# Substitutions in a nanobody against an ATP synthase delta/epsilon domain

The target, an ATP synthase F1 complex delta/epsilon subunit N-terminal domain-containing protein from Boudabousia: MSMHASVVSRTETLFDGECSAVVVPASSGQLGILPGHEPLIGVLGKGTLKITTGTDELMFEIGDGIFSVDDDLVTIACQSGKAA

The starting binder, a 125-residue nanobody: QVQLVESGGGLVQAGGSLRLACIASGRLPGIKFYAWFRQAPGKEREFVAAISVAGGSAYYGESVKGRFTISRDNAKNTVYLQMNRLKPEDTAVYFCAAIKRVRRASSRPGSDFFWGQGTQVTVSS

Backbone model:
């Protein structure tokens, strides 16, 4: 199974595609999100976002923001970000 | 698509209070949460607060926790930010944002950010 992740900042979309796992830098610590995850909203801290796409792992350095997961749609809404 | 208009900014003395409002219009179905961000001169835009549309749960950035309160009037499509015990470091342009579930070209849902124009808050010492 897969999820869809949208990683958006104020100025650009950093990622928008299918993925099998996302690790977010939540303010309370790193949080892993897999398909079937129950609905959740949380506050991002600055840190590294990891997105697994098949055999690849993509890394993003992101700033403050908010994340959500619902129906296998992961949203990362951050102030700033760049690929690592 | 989604339009956000902020108001309520202005000049206030340290220790004072302001209440910002953000009126949403346009294609509102699908919005998951509203948020406030702020940007001081020479700094990156900082997350301030968010409120979920379903259930009204509120979330705050560390620097404003305990001083700011986000709320929403569903009937008026308006989001508020009550800012108490203001400090000079709260001086910034405050932006309202909406995060909306949207349909992508692959038929898979995604999310988009919508931003307002911002309202200036200035806290004098």
């Amino acid at each position: 199974m897969s999820m869809h992740a949208s990683v958006v900042s104020r100025t650009e979309t950093l990622f928008d595609g299918e993925c099998s796992a996302v690790v977010v830098p939540a303010s309370s610590g790193q949080l892993g999100i897999l398909p079937g995850h129950e609905p959740l909203i949380g506050v991002l801290g600055k840190g590294t976002l990891k997105i697994t796409t098949g055999t690849d792992e993509l890394m993003f350095e992101i700033g403050d923001g908010i994340f959500s997961v619902d129906d296998d749609l992961v949203t990362i809404a951050c102030q700033s970000g760049k690929a690592a | 698509q989604v339009q956000l208009v902020e108001s309520g900014g202005g000049l206030v003395q340290a220790g004072g209070s302001l209440r910002l409002a953000c009126i949403a219009s346009g294609r509102l179905p699908g919005i998951k949460f509203y948020a406030w961000f702020r940007q001081a001169p020479g700094k990156e835009r900082e997350f301030v607060a968010a409120i979920s549309v379903a259930g009204g749960s509120a979330y705050y950035g560390e620097s404003v926790k305990g001083r700011f309160t986000i709320s929403r009037d569903n009937a008026k499509n308006t989001v508020y930010l009550q800012m108490n015990r203001l400090k000079p470091e709260d001086t910034a342009v405050y932006f309202c944002a909406a995060i909306k579930r949207v349909r992508r070209a692959s038929s898979r849902p995604g999310s988009d950010f919508f931003w307002g124009q911002g309202t200036q808050v200035t806290v004098s010492s």

Numbering runs sequentially along each chain, without an antibody scheme. The site is mostly beta strand, with a hydrophobic surface formed by target Val8, Ile41, Val43, Ile66, Leu73 and Ala77, alongside polar Ser68 and Thr75 and charged Arg10, Asp16 and Asp70. The nanobody meets it with all three CDRs and several framework residues. All structures and effects on binding here are a prediction model's best guesses, and none has been measured.

## Step 1: p.Arg108Ser and p.Phe113Met

In the binder's CDR3, Arg108 rests against target His4, while Phe113 covers target Val8, Ser9 and Ala77. With these two substitutions, predicted binding improves greatly, and the variant becomes the current lead.

Ser108 still meets His4, and Met113 keeps Val8 and Ala77. Flexible methionine may fit this patch better than a rigid ring, though this step cannot separate the two changes.

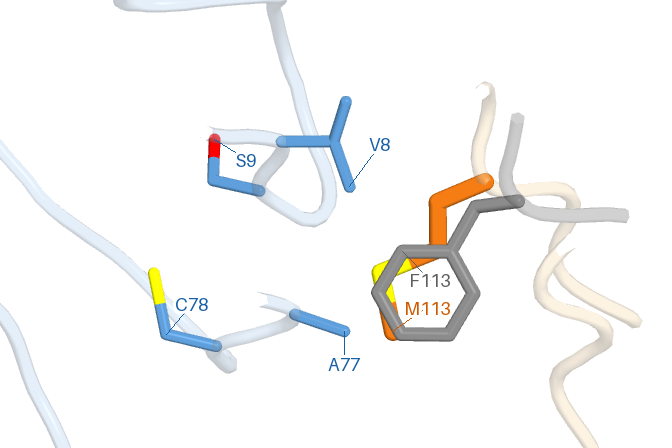
The p.Phe113Met substitution, old side chain gray and new orange, with target Val8, Ser9, Ala77 and Cys78 in blue. Dashes in these pictures mark polar contacts in a single prediction; the discussion ignores those that don't recur across predictions.

## Step 2: p.Ser111Val

CDR3 Ser111 hydrogen-bonds to target Thr75 and has a backbone hydrogen bond with target Ser6. By the model's reckoning, the valine variant binds more strongly than the current lead, which it replaces.

Val111 gives up the Thr75 hydrogen bond but lies against both Thr75 and target Val8. The added nonpolar contact probably outweighs that loss.

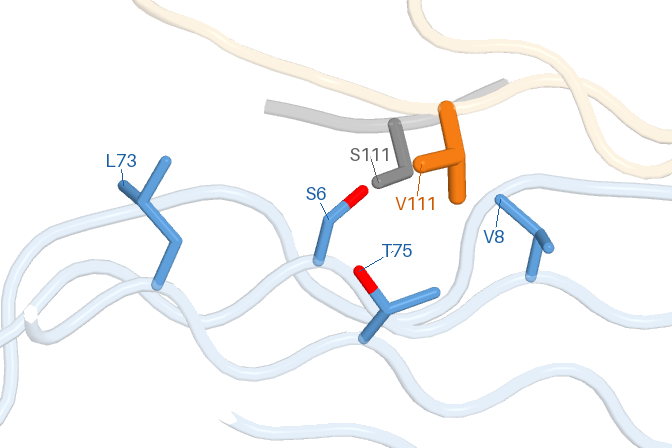
The p.Ser111Val substitution with target Ser6, Val8, Leu73 and Thr75.

## Step 3: p.Tyr59Leu

In the current lead, CDR2 Tyr59 leans on target Ile41 and Ile66. Introduced here, leucine leaves the predicted affinity about the same and is not kept.

Leu59 touches target Ile41, Gly42 and Val43, while binder Phe47 and Ala50 take up Ile66. One hydrophobic arrangement apparently serves as well as the other.

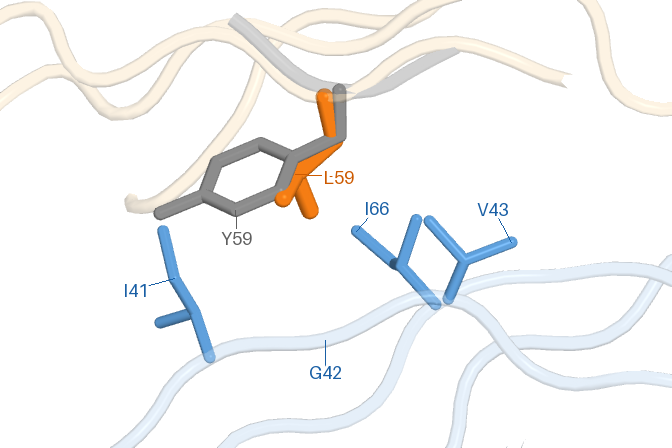
The p.Tyr59Leu substitution with target Ile41, Gly42, Val43 and Ile66.

## Step 4: p.Ala58Gly and p.Ser106Asp

Neither Ala58 in CDR2 nor Ser106 in CDR3 makes lasting contact with the target. Once both are replaced, binding is expected to increase, and the pair is carried forward.

The new residues also stay clear of the target. Elsewhere, binder Phe47 and Ala50 gain contact with target Ile66, and binder Val111 trades its backbone bond with target Ser6 for packing. The loops may have resettled, but the contacts give no direct explanation.

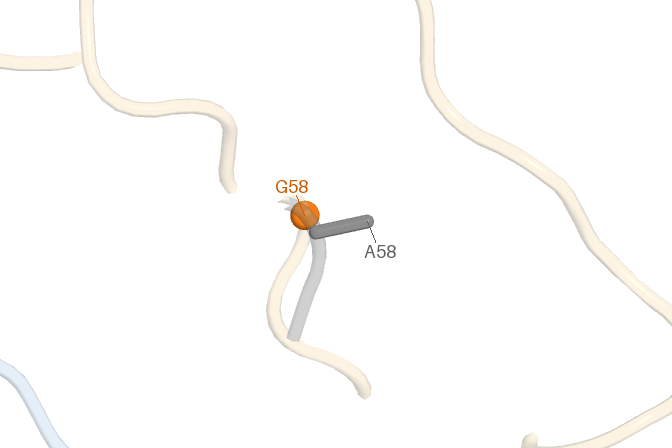
The p.Ala58Gly substitution, with no target residue near enough to draw.

## Step 5: p.Ala105Pro

CDR3 Ala105 has no regular partner on the target. In the model, the proline variant seems to bind about as strongly as the current lead, so alanine stays.

Pro105 adds no contact, and the loop presumably tolerates its stiffer backbone.

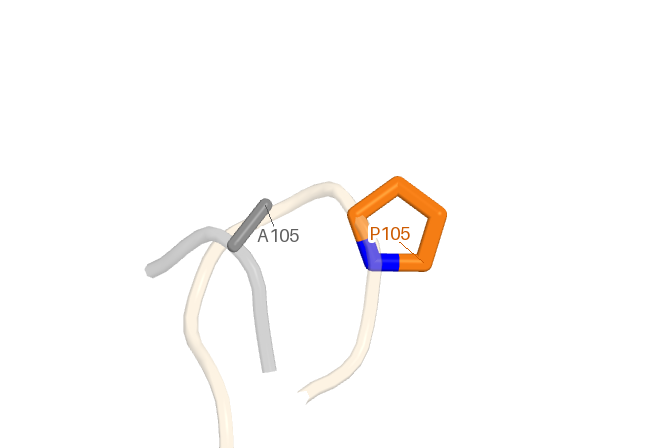
The p.Ala105Pro substitution, with no target residue near enough to draw.

## Step 6: p.Ile99Thr

CDR3 Ile99 sits against target Ala77. With threonine here, predicted binding suffers, and isoleucine is retained.

Thr99 only grazes Ala77, and binder Phe47 and Ala50 lose target Ile66. A shorter, more polar side chain probably covers the alanine's methyl group poorly.

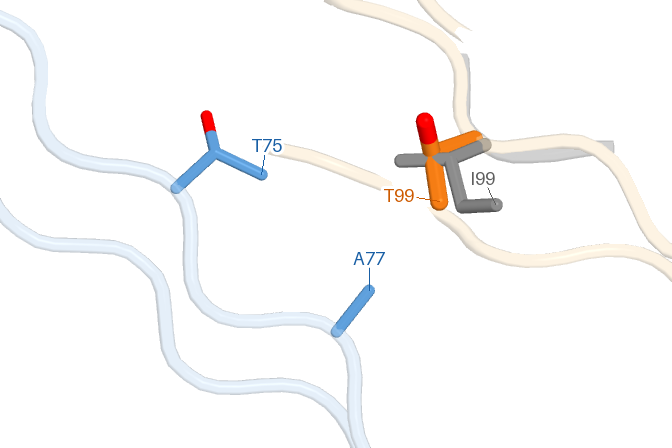
The p.Ile99Thr substitution with target Thr75 and Ala77.

## Step 7: p.Met113Glu

Binder Met113 lies across target Val8 and Ala77. The model rates the glutamate variant a far weaker binder than the current lead, and it is dropped.

Glu113 keeps Val8 but loses Ala77. The likely cost is stripping water from a carboxylate to place it against nonpolar side chains.

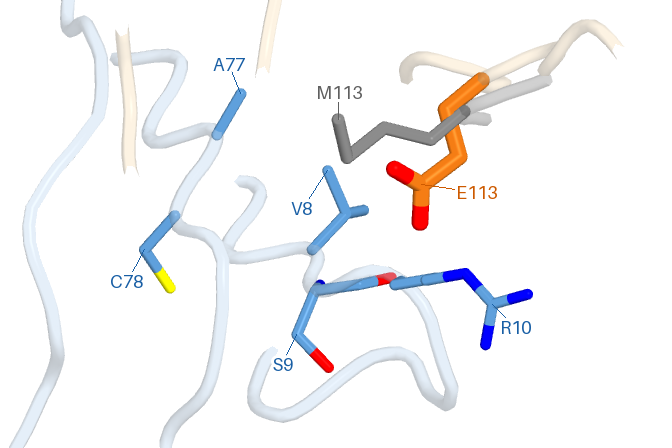
The p.Met113Glu substitution with target Val8, Ser9, Arg10, Ala77 and Cys78.

## Step 8: p.Tyr59Trp and p.Arg104Pro

Binder Tyr59 contacts target Ile41 and Ile66, and CDR3 Arg104 forms a salt bridge with target Asp16. Together, the substitutions severely compromise the computed affinity, and neither is kept.

The model cannot place this variant reliably, so there are no new contacts to read. Tryptophan might crowd the interface, while proline removes a charge and might distort CDR3. Either could be responsible.

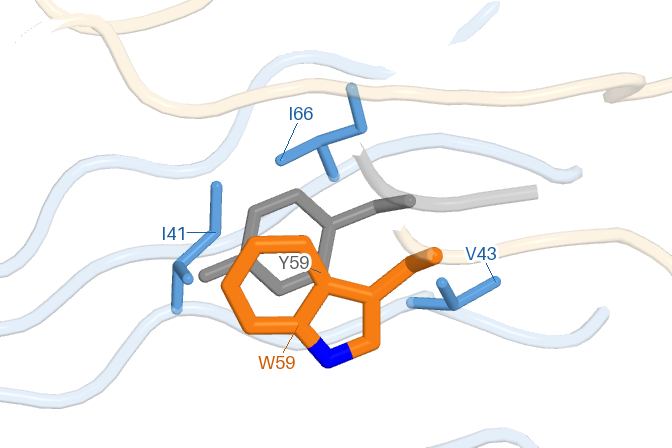
The p.Tyr59Trp substitution with target Ile41, Val43 and Ile66.

## Step 9: p.Arg104Lys and p.Pro109Ile

Binder Arg104 pairs with target Asp16, while CDR3 Pro109 touches target His4 and Leu73, with a backbone hydrogen bond to His4. With both changed, binding is expected to stay level, and the current lead stands.

Lys104 preserves the salt bridge, whereas Ile109 only brushes the target. Either positive side chain seems to suit Asp16, and the proline's contacts may be dispensable.

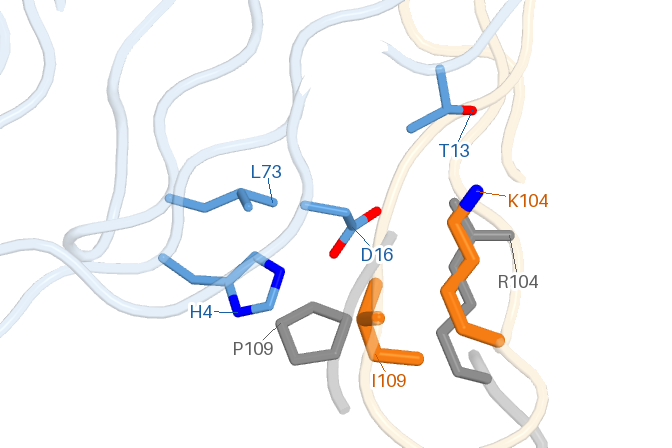
The p.Arg104Lys and p.Pro109Ile substitutions with target His4, Thr13, Asp16 and Leu73.

## Step 10: p.Lys32Gln and p.Gly110Arg

CDR1 Lys32 hydrogen-bonds to target Ser68 and Thr75 and forms a salt bridge with Asp70. CDR3 Gly110 scarcely reaches target Ser6 and Asp16. The modelled variant appears to bind about as strongly as the current lead and is not adopted.

Gln32 keeps only the Thr75 bond, and Arg110 hardly engages Asp16. The lysine's salt bridge looks nonessential, unless the second substitution compensates.

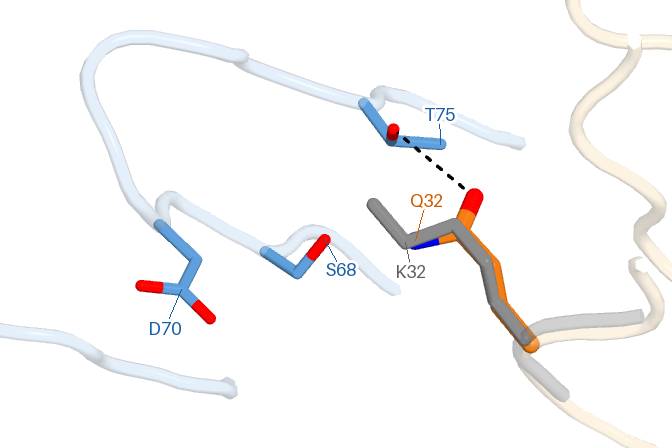
The p.Lys32Gln substitution with target Ser68, Asp70 and Thr75.

## Step 11: p.Phe33Thr and p.Arg104Asn

CDR1 Phe33 spans target Ile41, Ile66 and Ser68, and binder Arg104 pairs with target Asp16. For this combination, predicted binding suffers badly, and both substitutions are discarded.

Thr33 just skims the isoleucines, and Asn104 offers Asp16 a neutral hydrogen bond. Binder Lys32 also loses its salt bridge, and Tyr59 its contact with target Ile66. Lost packing and lost charge pairing could both contribute.

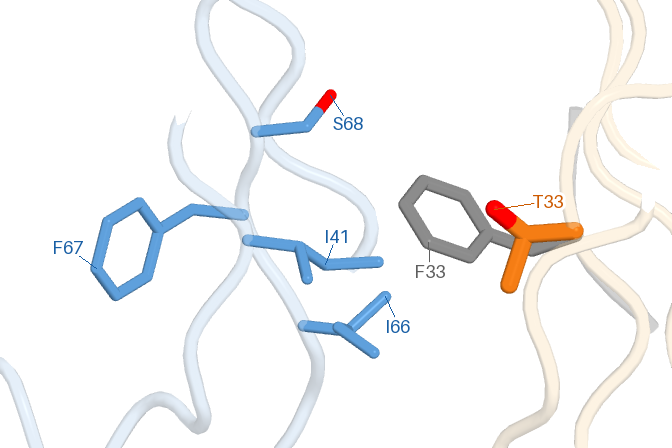
The p.Phe33Thr substitution with target Ile41, Ile66, Phe67 and Ser68.

## Step 12: p.Phe33Ser

Here binder Phe33, lying over target Ile41, Ile66 and Ser68, changes alone. By the model's reckoning, the serine variant is far weaker than the current lead, so phenylalanine stays.

Ser33 makes no persistent contact, and binder Tyr59 and Ile99 lose target Ile66 and Ala77, respectively. The ring probably both covers the isoleucines and steadies the wider interface.

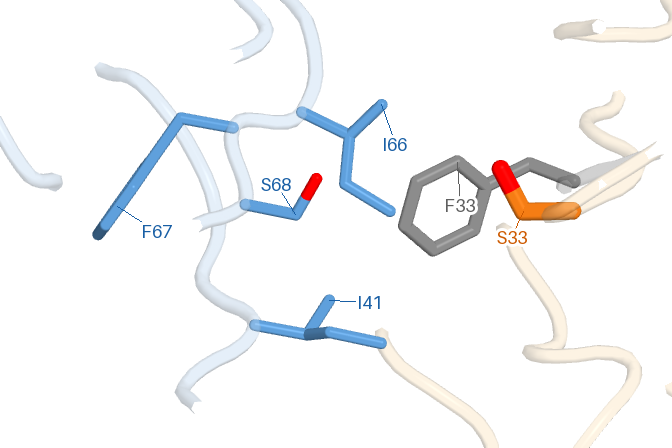
The p.Phe33Ser substitution with target Ile41, Ile66, Phe67 and Ser68.

## Step 13: p.Met113Phe

Binder Met113, against target Val8 and Ala77, reverts to the starting residue. Reintroduced, phenylalanine lowers the predicted affinity and is not kept.

The ring touches both residues plus target Ser9, yet binder Phe47 and Ala50 lose target Ile66. Methionine may let the whole binder seat better, and it likely supplied at least part of the gain in step 1.

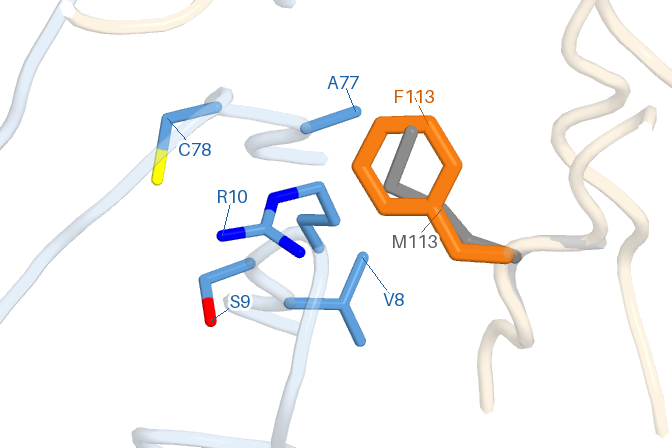
The p.Met113Phe substitution with target Val8, Ser9, Arg10, Ala77 and Cys78.

## Step 14: p.Phe33Leu and p.Met113Tyr

Binder Phe33 covers target Ile41, Ile66 and Ser68, and binder Met113 covers target Val8 and Ala77. Once both are replaced, binding is expected to fall sharply, leaving the current lead in place.

No dependable binding geometry emerges. Leucine may underfill one patch and tyrosine overfill the other, but their effects cannot be separated.

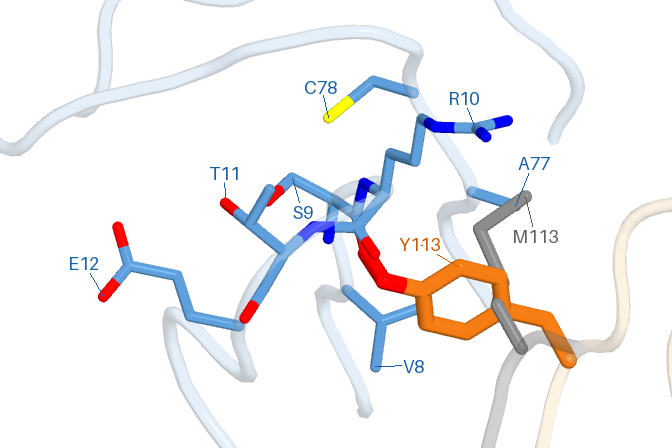
The p.Met113Tyr substitution with target residues including Val8, Ser9, Arg10 and Ala77.

## Step 15: p.Tyr59Phe and p.Ser108Arg

Binder Tyr59 rests on target Ile41 and Ile66, while binder Ser108 makes only glancing contact with target His4. The variant is predicted to bind about as strongly as the current lead and is set aside.

Phe59 keeps both isoleucines, suggesting that the hydroxyl matters little. Arg108 hydrogen-bonds to the backbone of target Asp16, with no evident net benefit.

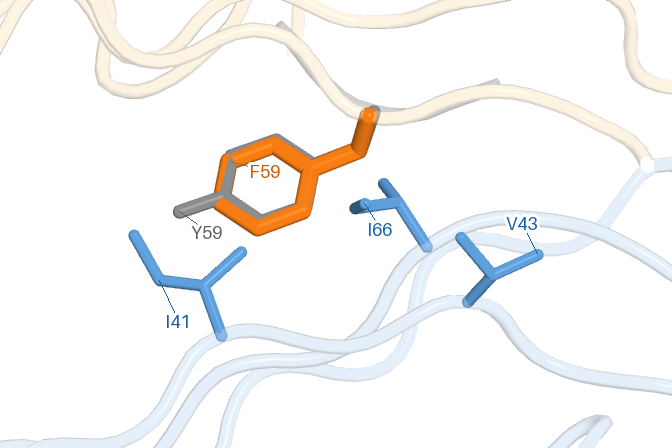
The p.Tyr59Phe substitution with target Ile41, Val43 and Ile66.

## Step 16: p.Lys32Arg and p.Asp112Tyr

Binder Lys32 engages target Ser68, Thr75 and Asp70, whereas CDR3 Asp112 has no stable target contact. With this pair, predicted binding improves, and both join the current lead.

Arg32 keeps the Asp70 salt bridge without the two hydrogen bonds, and Tyr112 finds no steady partner. Framework Glu44 gains a salt bridge with target Lys46, while binder Pro109 loses its backbone bond to target His4. The benefit may be indirect and cannot be assigned to either substitution.

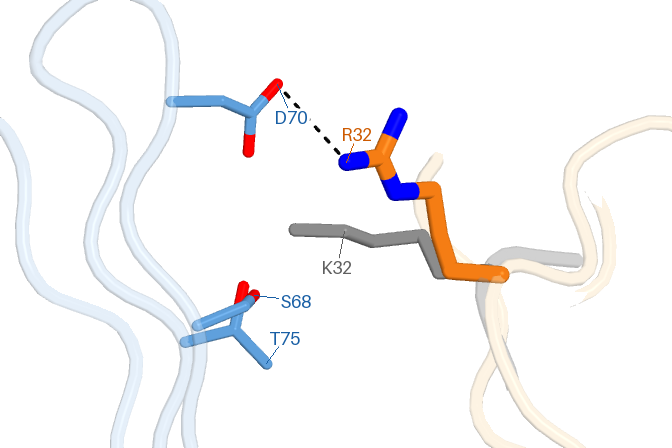
The p.Lys32Arg substitution with target Ser68, Asp70 and Thr75.

## The resulting design

The best design overall: QVQLVESGGGLVQAGGSLRLACIASGRLPGIRFYAWFRQAPGKEREFVAAISVAGGSGYYGESVKGRFTISRDNAKNTVYLQMNRLKPEDTAVYFCAAIKRVRRADSSPGVYMFWGQGTQVTVSS

It carries p.Lys32Arg, p.Ala58Gly, p.Ser106Asp, p.Arg108Ser, p.Ser111Val, p.Asp112Tyr and p.Phe113Met. It is predicted to bind far better than the starting nanobody, through a confidently modelled interface.

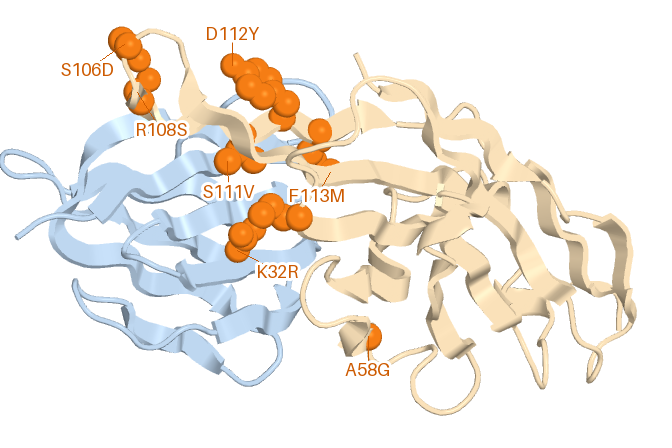
The final complex, target pale blue and binder pale orange, with side chains that differ from the start as orange spheres.

## What this target wants

The predictions favor well-fitted hydrophobic side chains on two patches. Target Ile41 and Ile66 suit phenylalanine at binder position 33, supported by tyrosine, phenylalanine or leucine at 59. Around target Val8 and Ala77, the preferred binder residues are methionine at 113, valine at 111 and isoleucine at 99.

Positive residues at binder positions 32 and 104 complement target Asp70 and Asp16, though neither charge is tested alone. Substitutions away from the contact surface can also help, as Gly58 and Asp106 do together.

The predictions disfavor small polar residues at binder positions 33 and 99, and glutamate or, less severely, phenylalanine at 113. Trp59 with Pro104, and Leu33 with Tyr113, are combinations to avoid.